Scientist: How does a small helical protein hold on to a surface where leucines and aromatic rings lie among charged side chains? It has to cover the greasy parts without stranding charges away from water. That is the problem on Cilia- and flagella-associated protein 300, from Boreoeutheria.

The target sequence is MAAGEPGDLGGYYFRFLPQRTFPSLSAREITSRLRQWSMLGRIQAQAFGFDQTFLPYRKDDFVMAFFKDPNVIPNLQLLSNSSGQWTTLVTWLLVIISIMSYSEKYEVFSQPEREEFLFCLFKHLCLGGSLCQYEDMLKPYLETAKLLYKDLVSVRKHPRTKEIHITSSVFKVKAYDSAGLCYPSPKEHEQTFSYFIVDPMKRHVNVLYHCYGVGEMT

The starting minibinder, 69 residues long, is MRRISEKEFFRRILRLMRQFKNSDDYDPEDLYLLEALERMMKEYISRSPDPEVREIYREYIESMLSEDE

Modelled complex:
């Protein structure tokens, strides 16, 4: 990959958006639930802007450009497998990425793609972290999944029909270097994940990150 | 720390969904969302390569039919 040759790599330039907040991860009631579910302190969302048209069929190029961007590397947070503390990327010699798309059908008016990502969020919350204390009622899981989904996923109202439809593209991302899996963590787990939620109209990507383990206890 | 089995997890979640549907304390928006999530959970379970997990779907359906009597 040739440095200094824009356009050959899709030409994406990224900017971290520190002012973007995700109330579904910081509200008092929600943080109490995340603590009970052993996810507090191990889950985070961050937003980035980008400067080129997102093309779903080129999502691999988008993700590779993201991880190599000098504005992403010092800002994208992940948990260190060795220290358990939040850290940022080091410059990686990425070899491949693995993407599982949850909106491969970009039918703007389709309901099934909306429900697939919402189901993933619901299931992740129900599974929780390593010391989770399970709920005896469904409602906390349902409410939290709805709030998180609303924070992450973009919708638009069609100007003529006034129908609401989802405009975000969603994928789950893993990245590998020469030593193996490195993002979201070198240690594989179903509850260790990173979702990229791309709004092609606003040219924003939301990154939802969780690393399985023991959450904050107090 | 011990984790519950995949089989026990799905049984718990389906039980919680049933409890929520049987309660009088929900709004219509929550019920709509629950029905969508329940549909996807059942599909996920029914397509599992593990026959013990697939059996949970059958057990759940049979339990619902016997309680309607």
């Amino acid at each position: 990959m040739a440095a200094g040759e824009p356009g050959d790599l899709g030409g994406y330039y990224f900017r971290f958006l520190p002012q973007r907040t995700f109330p579904s991860l910081s509200a008092r009631e929600i943080t109490s639930r995340l603590r009970q579910w052993s996810m507090l302190g191990r889950i985070q969302a961050q937003a980035f802007g980008f400067d080129q048209t997102f093309l779903p069929y080129r999502k691999d190029d988008f993700v590779m450009a993201f991880f190599k961007d000098p504005n992403v590397i010092p800002n994208l947070q992940l948990l260190s497998n060795s220290s358990g503390q939040w850290t940022t990327l080091v410059t990686w010699l990425l070899v491949i990425i693995s993407i599982m798309s949850y909106s491969e059908k970009y039918e703007v008016f389709s309901q099934p793609e909306r429900e697939e990502f919402l189901f993933c969020l619901f299931k992740h919350l129900c599974l929780g972290g390593s010391l989770c204390q399970y709920e005896d009622m469904l409602k906390p899981y349902l409410e939290t999944a709805k709030l998180l989904y609303k924070d992450l996923v973009s919708v638009r109202k069609h100007p003529r029909t006034k129908e609401i439809h989802i405009t975000s593209s969603v994928f789950k991302v893993k990245a590998y270097d020469s030593a193996g899996l490195c993002y979201p963590s070198p240690k594989e787990h179903e509850q260790t994940f990173s979702y990229f939620i791309v709004d092609p109209m606003k040219r924003h990507v939301n990154v939802l990150y969780h690393c399985y383990g023991v959450g904050e206890m107090t | 720390m011990r984790r519950i089995s995949e089989k026990e997890f799905f049984r718990r979640i389906l039980r919680l969904m049933r409890q929520f549907k049987n309660s009088d304390d929900y709004d219509p928006e929550d019920l709509y969302l629950l029905e969508a999530l329940e549909r996807m959970m059942k599909e996920y379970i029914s397509r599992s390569p593990d026959p013990e997990v697939r059996e949970i779907y059958r057990e759940y359906i049979e339990s619902m039919l016997s309680e309607d009597e």

Colleague: The structures and the changes in binding we discuss are all computed, and none is measured.

Scientist: The first candidate combines E29V and D30S in the binder's second helix. What do the original residues touch?

Colleague: Glu29 grazes the target's Lys146, while Asp30 forms a salt bridge with that lysine and rests against Leu142. Predicted affinity is far lower, and no reliable pose emerges. Removing acids beside a lysine plausibly costs attraction, but the mutations can't be judged separately.

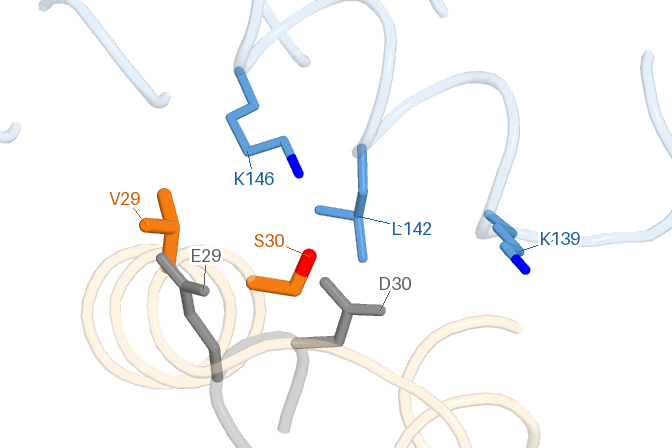
D30S and E29V near Lys139, Leu142 and Lys146, with old side chains gray, new ones orange and target residues blue. These views use one predicted model apiece and draw its polar contacts as dashes; the text follows the consensus of the predictions, so the two can differ.

Scientist: What about I4M with Y44K?

Colleague: Ile4, in the binder's opening loop, lies against the target's Tyr134. Tyr44, in the second helix, contacts Phe119 and Lys123. This candidate is predicted to bind more tightly and becomes the current lead. Met4 keeps Tyr134, and Lys44 keeps only Phe119. Elsewhere, binder Arg3 gains a salt bridge to Glu190, Phe9 reaches Lys123, and Arg12 hydrogen-bonds to Tyr141. A small resettling of the interface may explain the gain, though neither mutation can claim it alone.

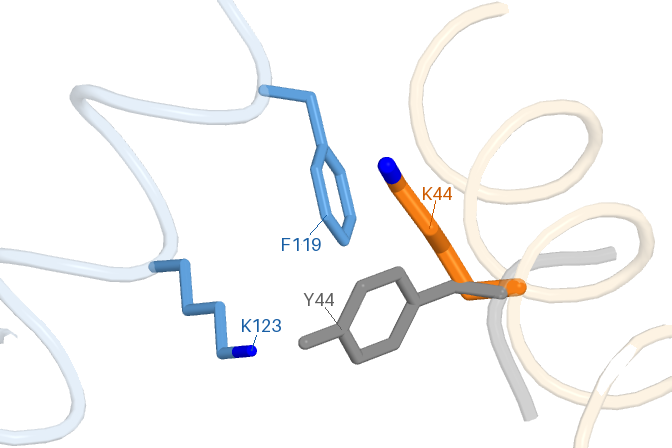
Y44K with the target's Phe119 and Lys123.

Scientist: And D25E, in the loop between the helices?

Colleague: Asp25 only brushes the target's Lys139. Predicted binding is essentially unchanged, so the current lead stays. The longer glutamate carries the same charge and makes the same marginal contact.

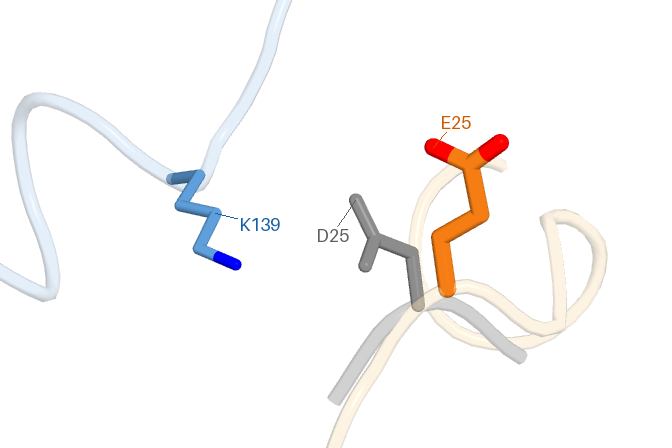
D25E beside the target's Lys139.

Scientist: Suppose D25S comes with K44N.

Colleague: Asp25 has that faint contact with Lys139, and Lys44 leans on the target's Phe119. Predicted affinity stays about level, and neither is kept. Ser25 has no stable contact and binder Phe20 loses Lys139, but Asn44 still meets Phe119. Neither charge seems essential in this design.

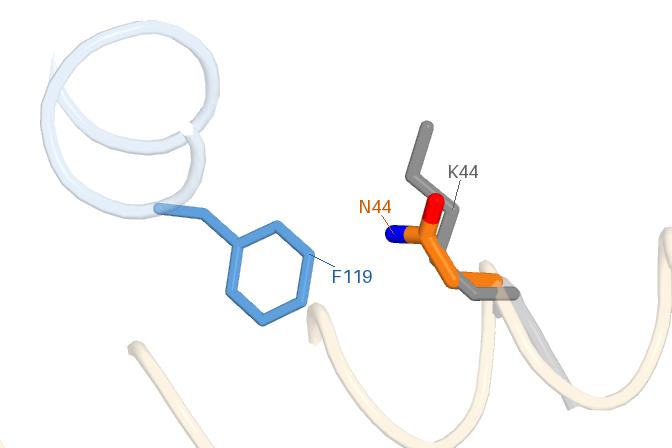
K44N beside the target's Phe119.

Scientist: What does M40L do?

Colleague: Met40, in the second helix, sits against the target's Glu116 and Phe119. The mutation is expected to hurt, so methionine stays. Leu40 keeps Phe119 but touches Glu115 in place of Glu116. Salt bridges also vanish from binder Arg3 to Glu190 and from binder Glu29 to Lys150. Perhaps branched leucine fits less readily than flexible methionine and shifts the whole binder.

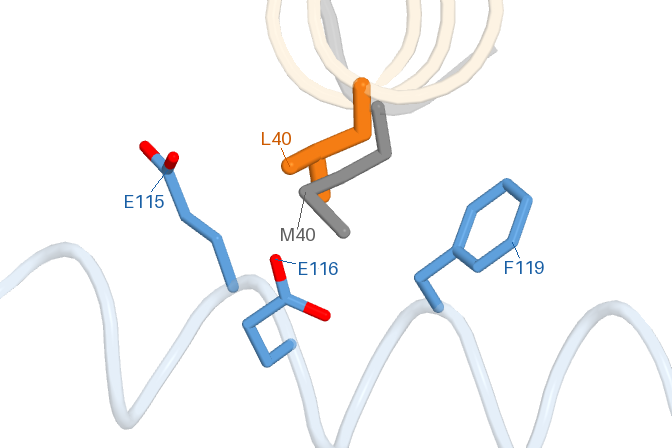
M40L with the target's Glu115, Glu116 and Phe119.

Scientist: How about R12T and M17W, both in the first helix?

Colleague: Arg12 lies against the target's Tyr134 and Tyr141, hydrogen-bonding to Tyr141 and the backbone of Glu135. Met17 contacts Phe122 and Leu138. The pair is predicted to bind much more weakly and is dropped. Thr12 makes no lasting contact, while Trp17 keeps Leu138 and trades Phe122 for Leu142. The second helix rearranges its contacts too: Asp30 and Leu33 leave Leu142, Leu34 meets it, and Glu29 loses its bridge to Lys150. Lost hydrogen bonds, tryptophan's bulk or both could be responsible.

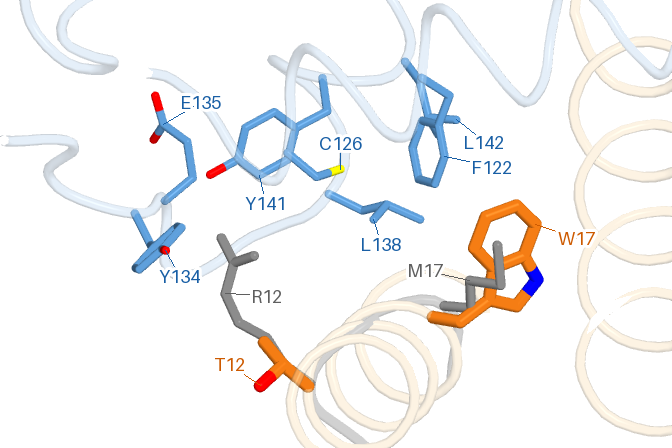
M17W and R12T among the target's Phe122, Cys126, Tyr134, Glu135, Leu138, Tyr141 and Leu142.

Scientist: F9Y adds a hydroxyl. Where does that ring sit?

Colleague: Phe9 extends from the first helix onto the target's Lys123 and Leu127. With tyrosine, predicted binding is far weaker, and phenylalanine is retained. There is no trustworthy pose to inspect. The hydroxyl may lack room, or be buried without a hydrogen-bond partner.

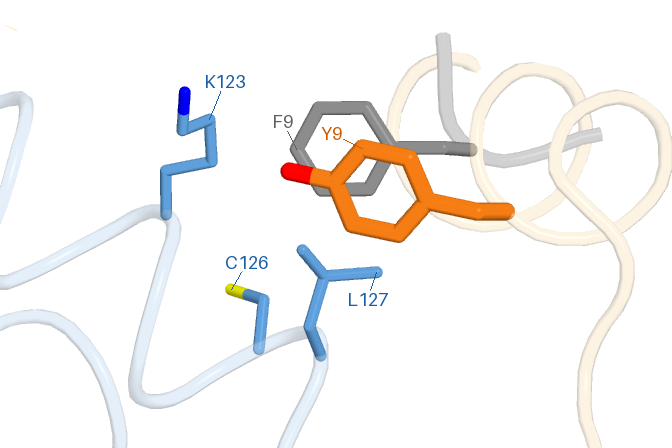
F9Y near the target's Lys123, Cys126 and Leu127.

Scientist: And M17P?

Colleague: Met17 covers the target's Phe122 and Leu138 from within the first helix. This candidate is predicted to bind far worse, with no dependable pose, and is set aside. Proline cannot donate the backbone hydrogen bond a helix needs, so it probably distorts the helix while also giving up methionine's reach.

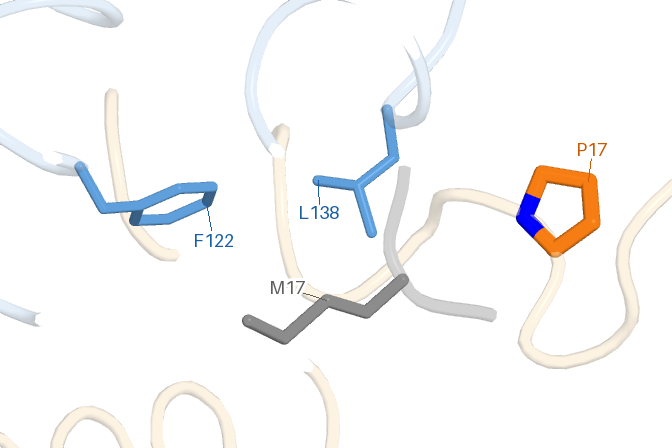
M17P laid onto the earlier design's pose, with the target's Phe122 and Leu138.

Scientist: What happens with K44N alone?

Colleague: Lys44 rests on the target's Phe119. Predicted affinity hardly moves, and lysine remains. Asparagine reaches the same ring, which suggests that this contact doesn't require a positive charge.

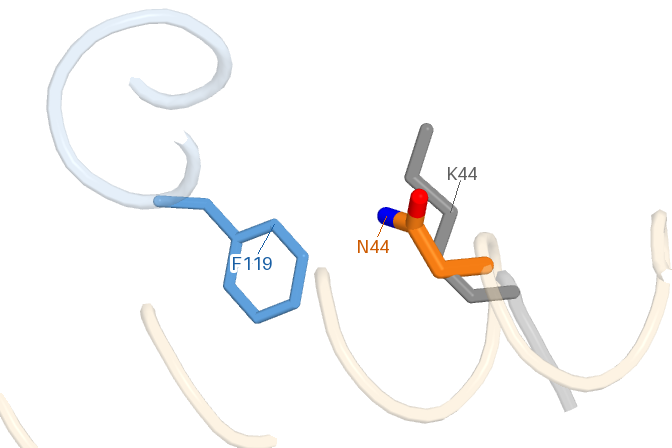
K44N with the target's Phe119.

Scientist: How does R3M fare, in the opening loop?

Colleague: Arg3 forms a salt bridge with the target's Glu190. Predicted affinity is higher with methionine, making this the current lead. Met3 nestles against Leu127, His189 and Glu190, and binder Phe9 gains contact with Phe119. An exposed salt bridge often contributes little because water competes for both charges, so nonpolar packing may be worth more here.

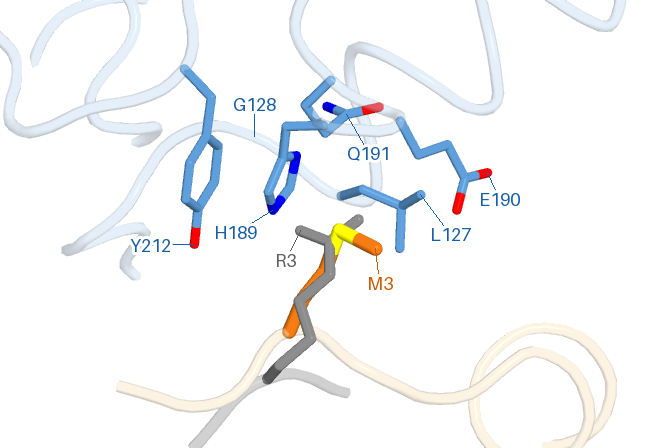
R3M among the target's Leu127, Gly128, His189, Glu190, Gln191 and Tyr212.

Scientist: Take D25S together with E43S.

Colleague: Asp25 skims the target's Lys139, and Glu43, in the second helix, has no consistent target contact. Predicted binding is about the same, so neither carries forward. The serines are similarly peripheral, which probably explains it. Binder Phe20 again loses Lys139, at no evident cost.

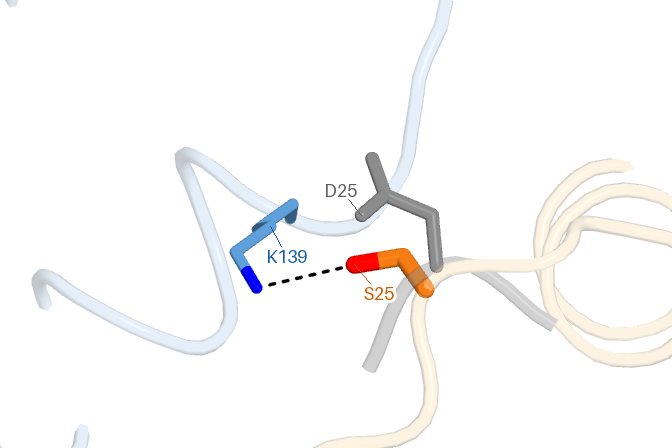
D25S near the target's Lys139.

Scientist: What about R2H?

Colleague: Arg2, in the opening loop, scarcely reaches the target's Tyr134. The mutation is expected to be neutral and isn't adopted. His2 has no persistent contact, but there was apparently little to lose.

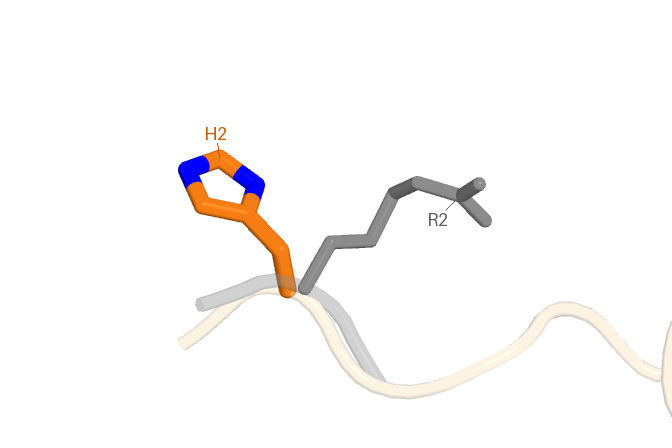
R2H, with no target residue close enough to be drawn.

Scientist: And E6D with I45M?

Colleague: Glu6, in the first helix, just brushes the target's Lys123. Ile45, in the second, makes no regular target contact. Predicted binding is stronger, and this becomes the current lead. Asp6 forms a salt bridge with Lys123, although it also lies near the like-charged Glu190. Met45 stays off the interface. The bridge is a tempting explanation, but an indirect effect of Met45 can't be excluded.

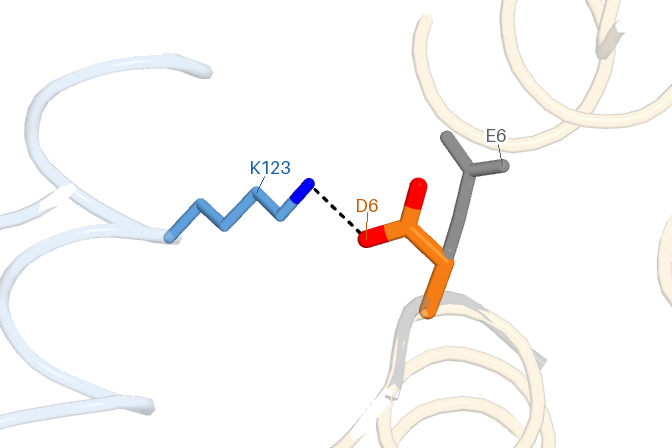
E6D beside the target's Lys123.

Scientist: What if E29V is paired with K44G?

Colleague: In the current lead, Glu29 lies along the target's Lys146 and forms salt bridges with it and Lys150. Lys44 now bridges to Glu116 as well as touching Phe119. This candidate is predicted to bind much worse and is discarded. Val29 hardly reaches Lys146 and Gly44 has no steady partner, though binder Leu37 gains Leu138. Both ends of the helix lose charge pairing, and glycine may also loosen the helix itself.

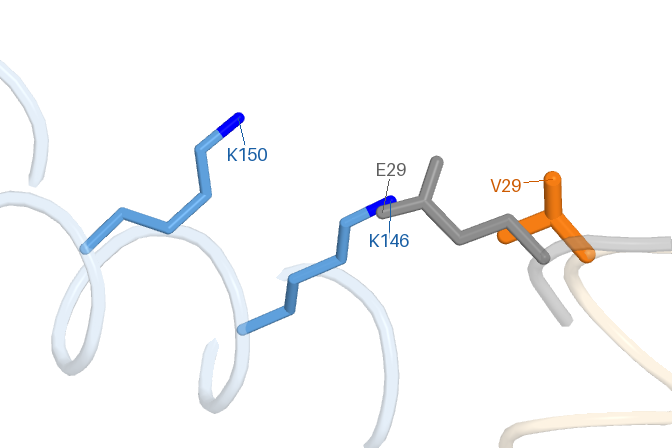
E29V with the target's Lys146 and Lys150.

Scientist: And E29F by itself?

Colleague: It replaces the same glutamate that pairs with the target's Lys146 and Lys150. Predicted affinity is lower, so Glu29 stays. Phenylalanine still lies against Lys146 but cannot form salt bridges. That suggests charge matters here, and fits both candidates containing valine at this position.

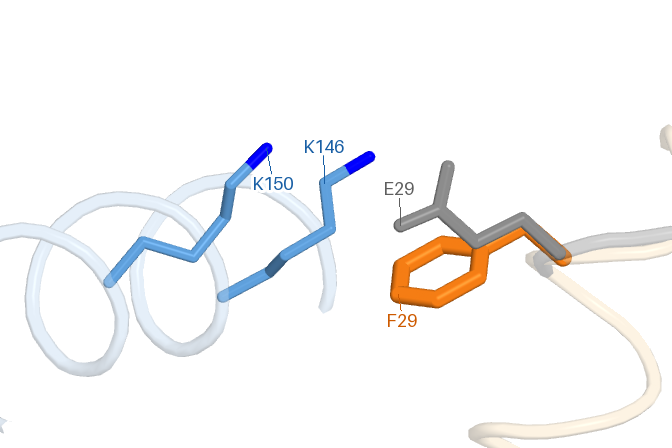
E29F with the target's Lys146 and Lys150.

Scientist: Which design comes out best overall?

Colleague: The one carrying R3M, I4M, E6D, Y44K and I45M. It is predicted to bind far more tightly than the start, and its interface is modelled with confidence.

Its sequence is MRMMSDKEFFRRILRLMRQFKNSDDYDPEDLYLLEALERMMKEKMSRSPDPEVREIYREYIESMLSEDE

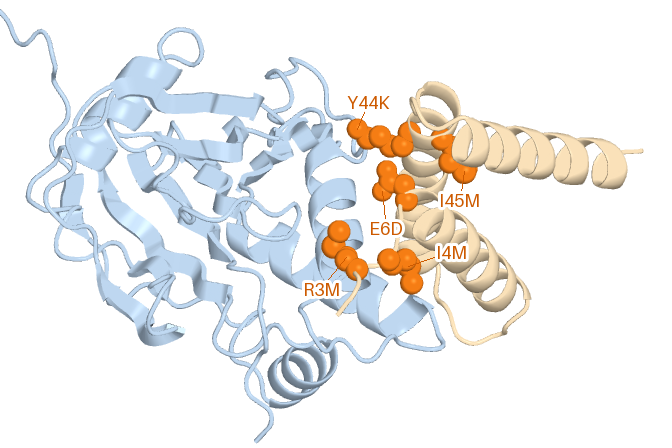
The final complex, with the target pale blue, the binder pale orange and side chains that differ from the start as orange spheres.

Scientist: So what does this target want from a binder?

Colleague: The predictions favor a nonpolar core with matched charges around it. The binder's Phe9, Ile13, Leu37, Met40 and Met41 cover the patch around the target's Phe119, Phe122 and Cys126, while Leu16 and Phe20 cover Leu138. Of these, only positions 9 and 40 are varied, and they prefer phenylalanine to tyrosine and methionine to leucine. In the opening loop, methionine at 3 is favored over arginine against Leu127 and His189.

Around that core, the predictions favor an acid at binder position 29, facing Lys146 and Lys150. With less certainty, because these change only in pairs, they support Asp6 by Lys123, Asp30 by Lys139, and Arg12 reaching Tyr141 and the Glu135 backbone. Positions 2, 25 and 43 look tolerant, and 44 accepts lysine or asparagine against Phe119. The changes to avoid are a hydroxyl on the ring at 9, proline at 17 and a nonpolar residue at 29, with caution about tryptophan at 17 and glycine at 44.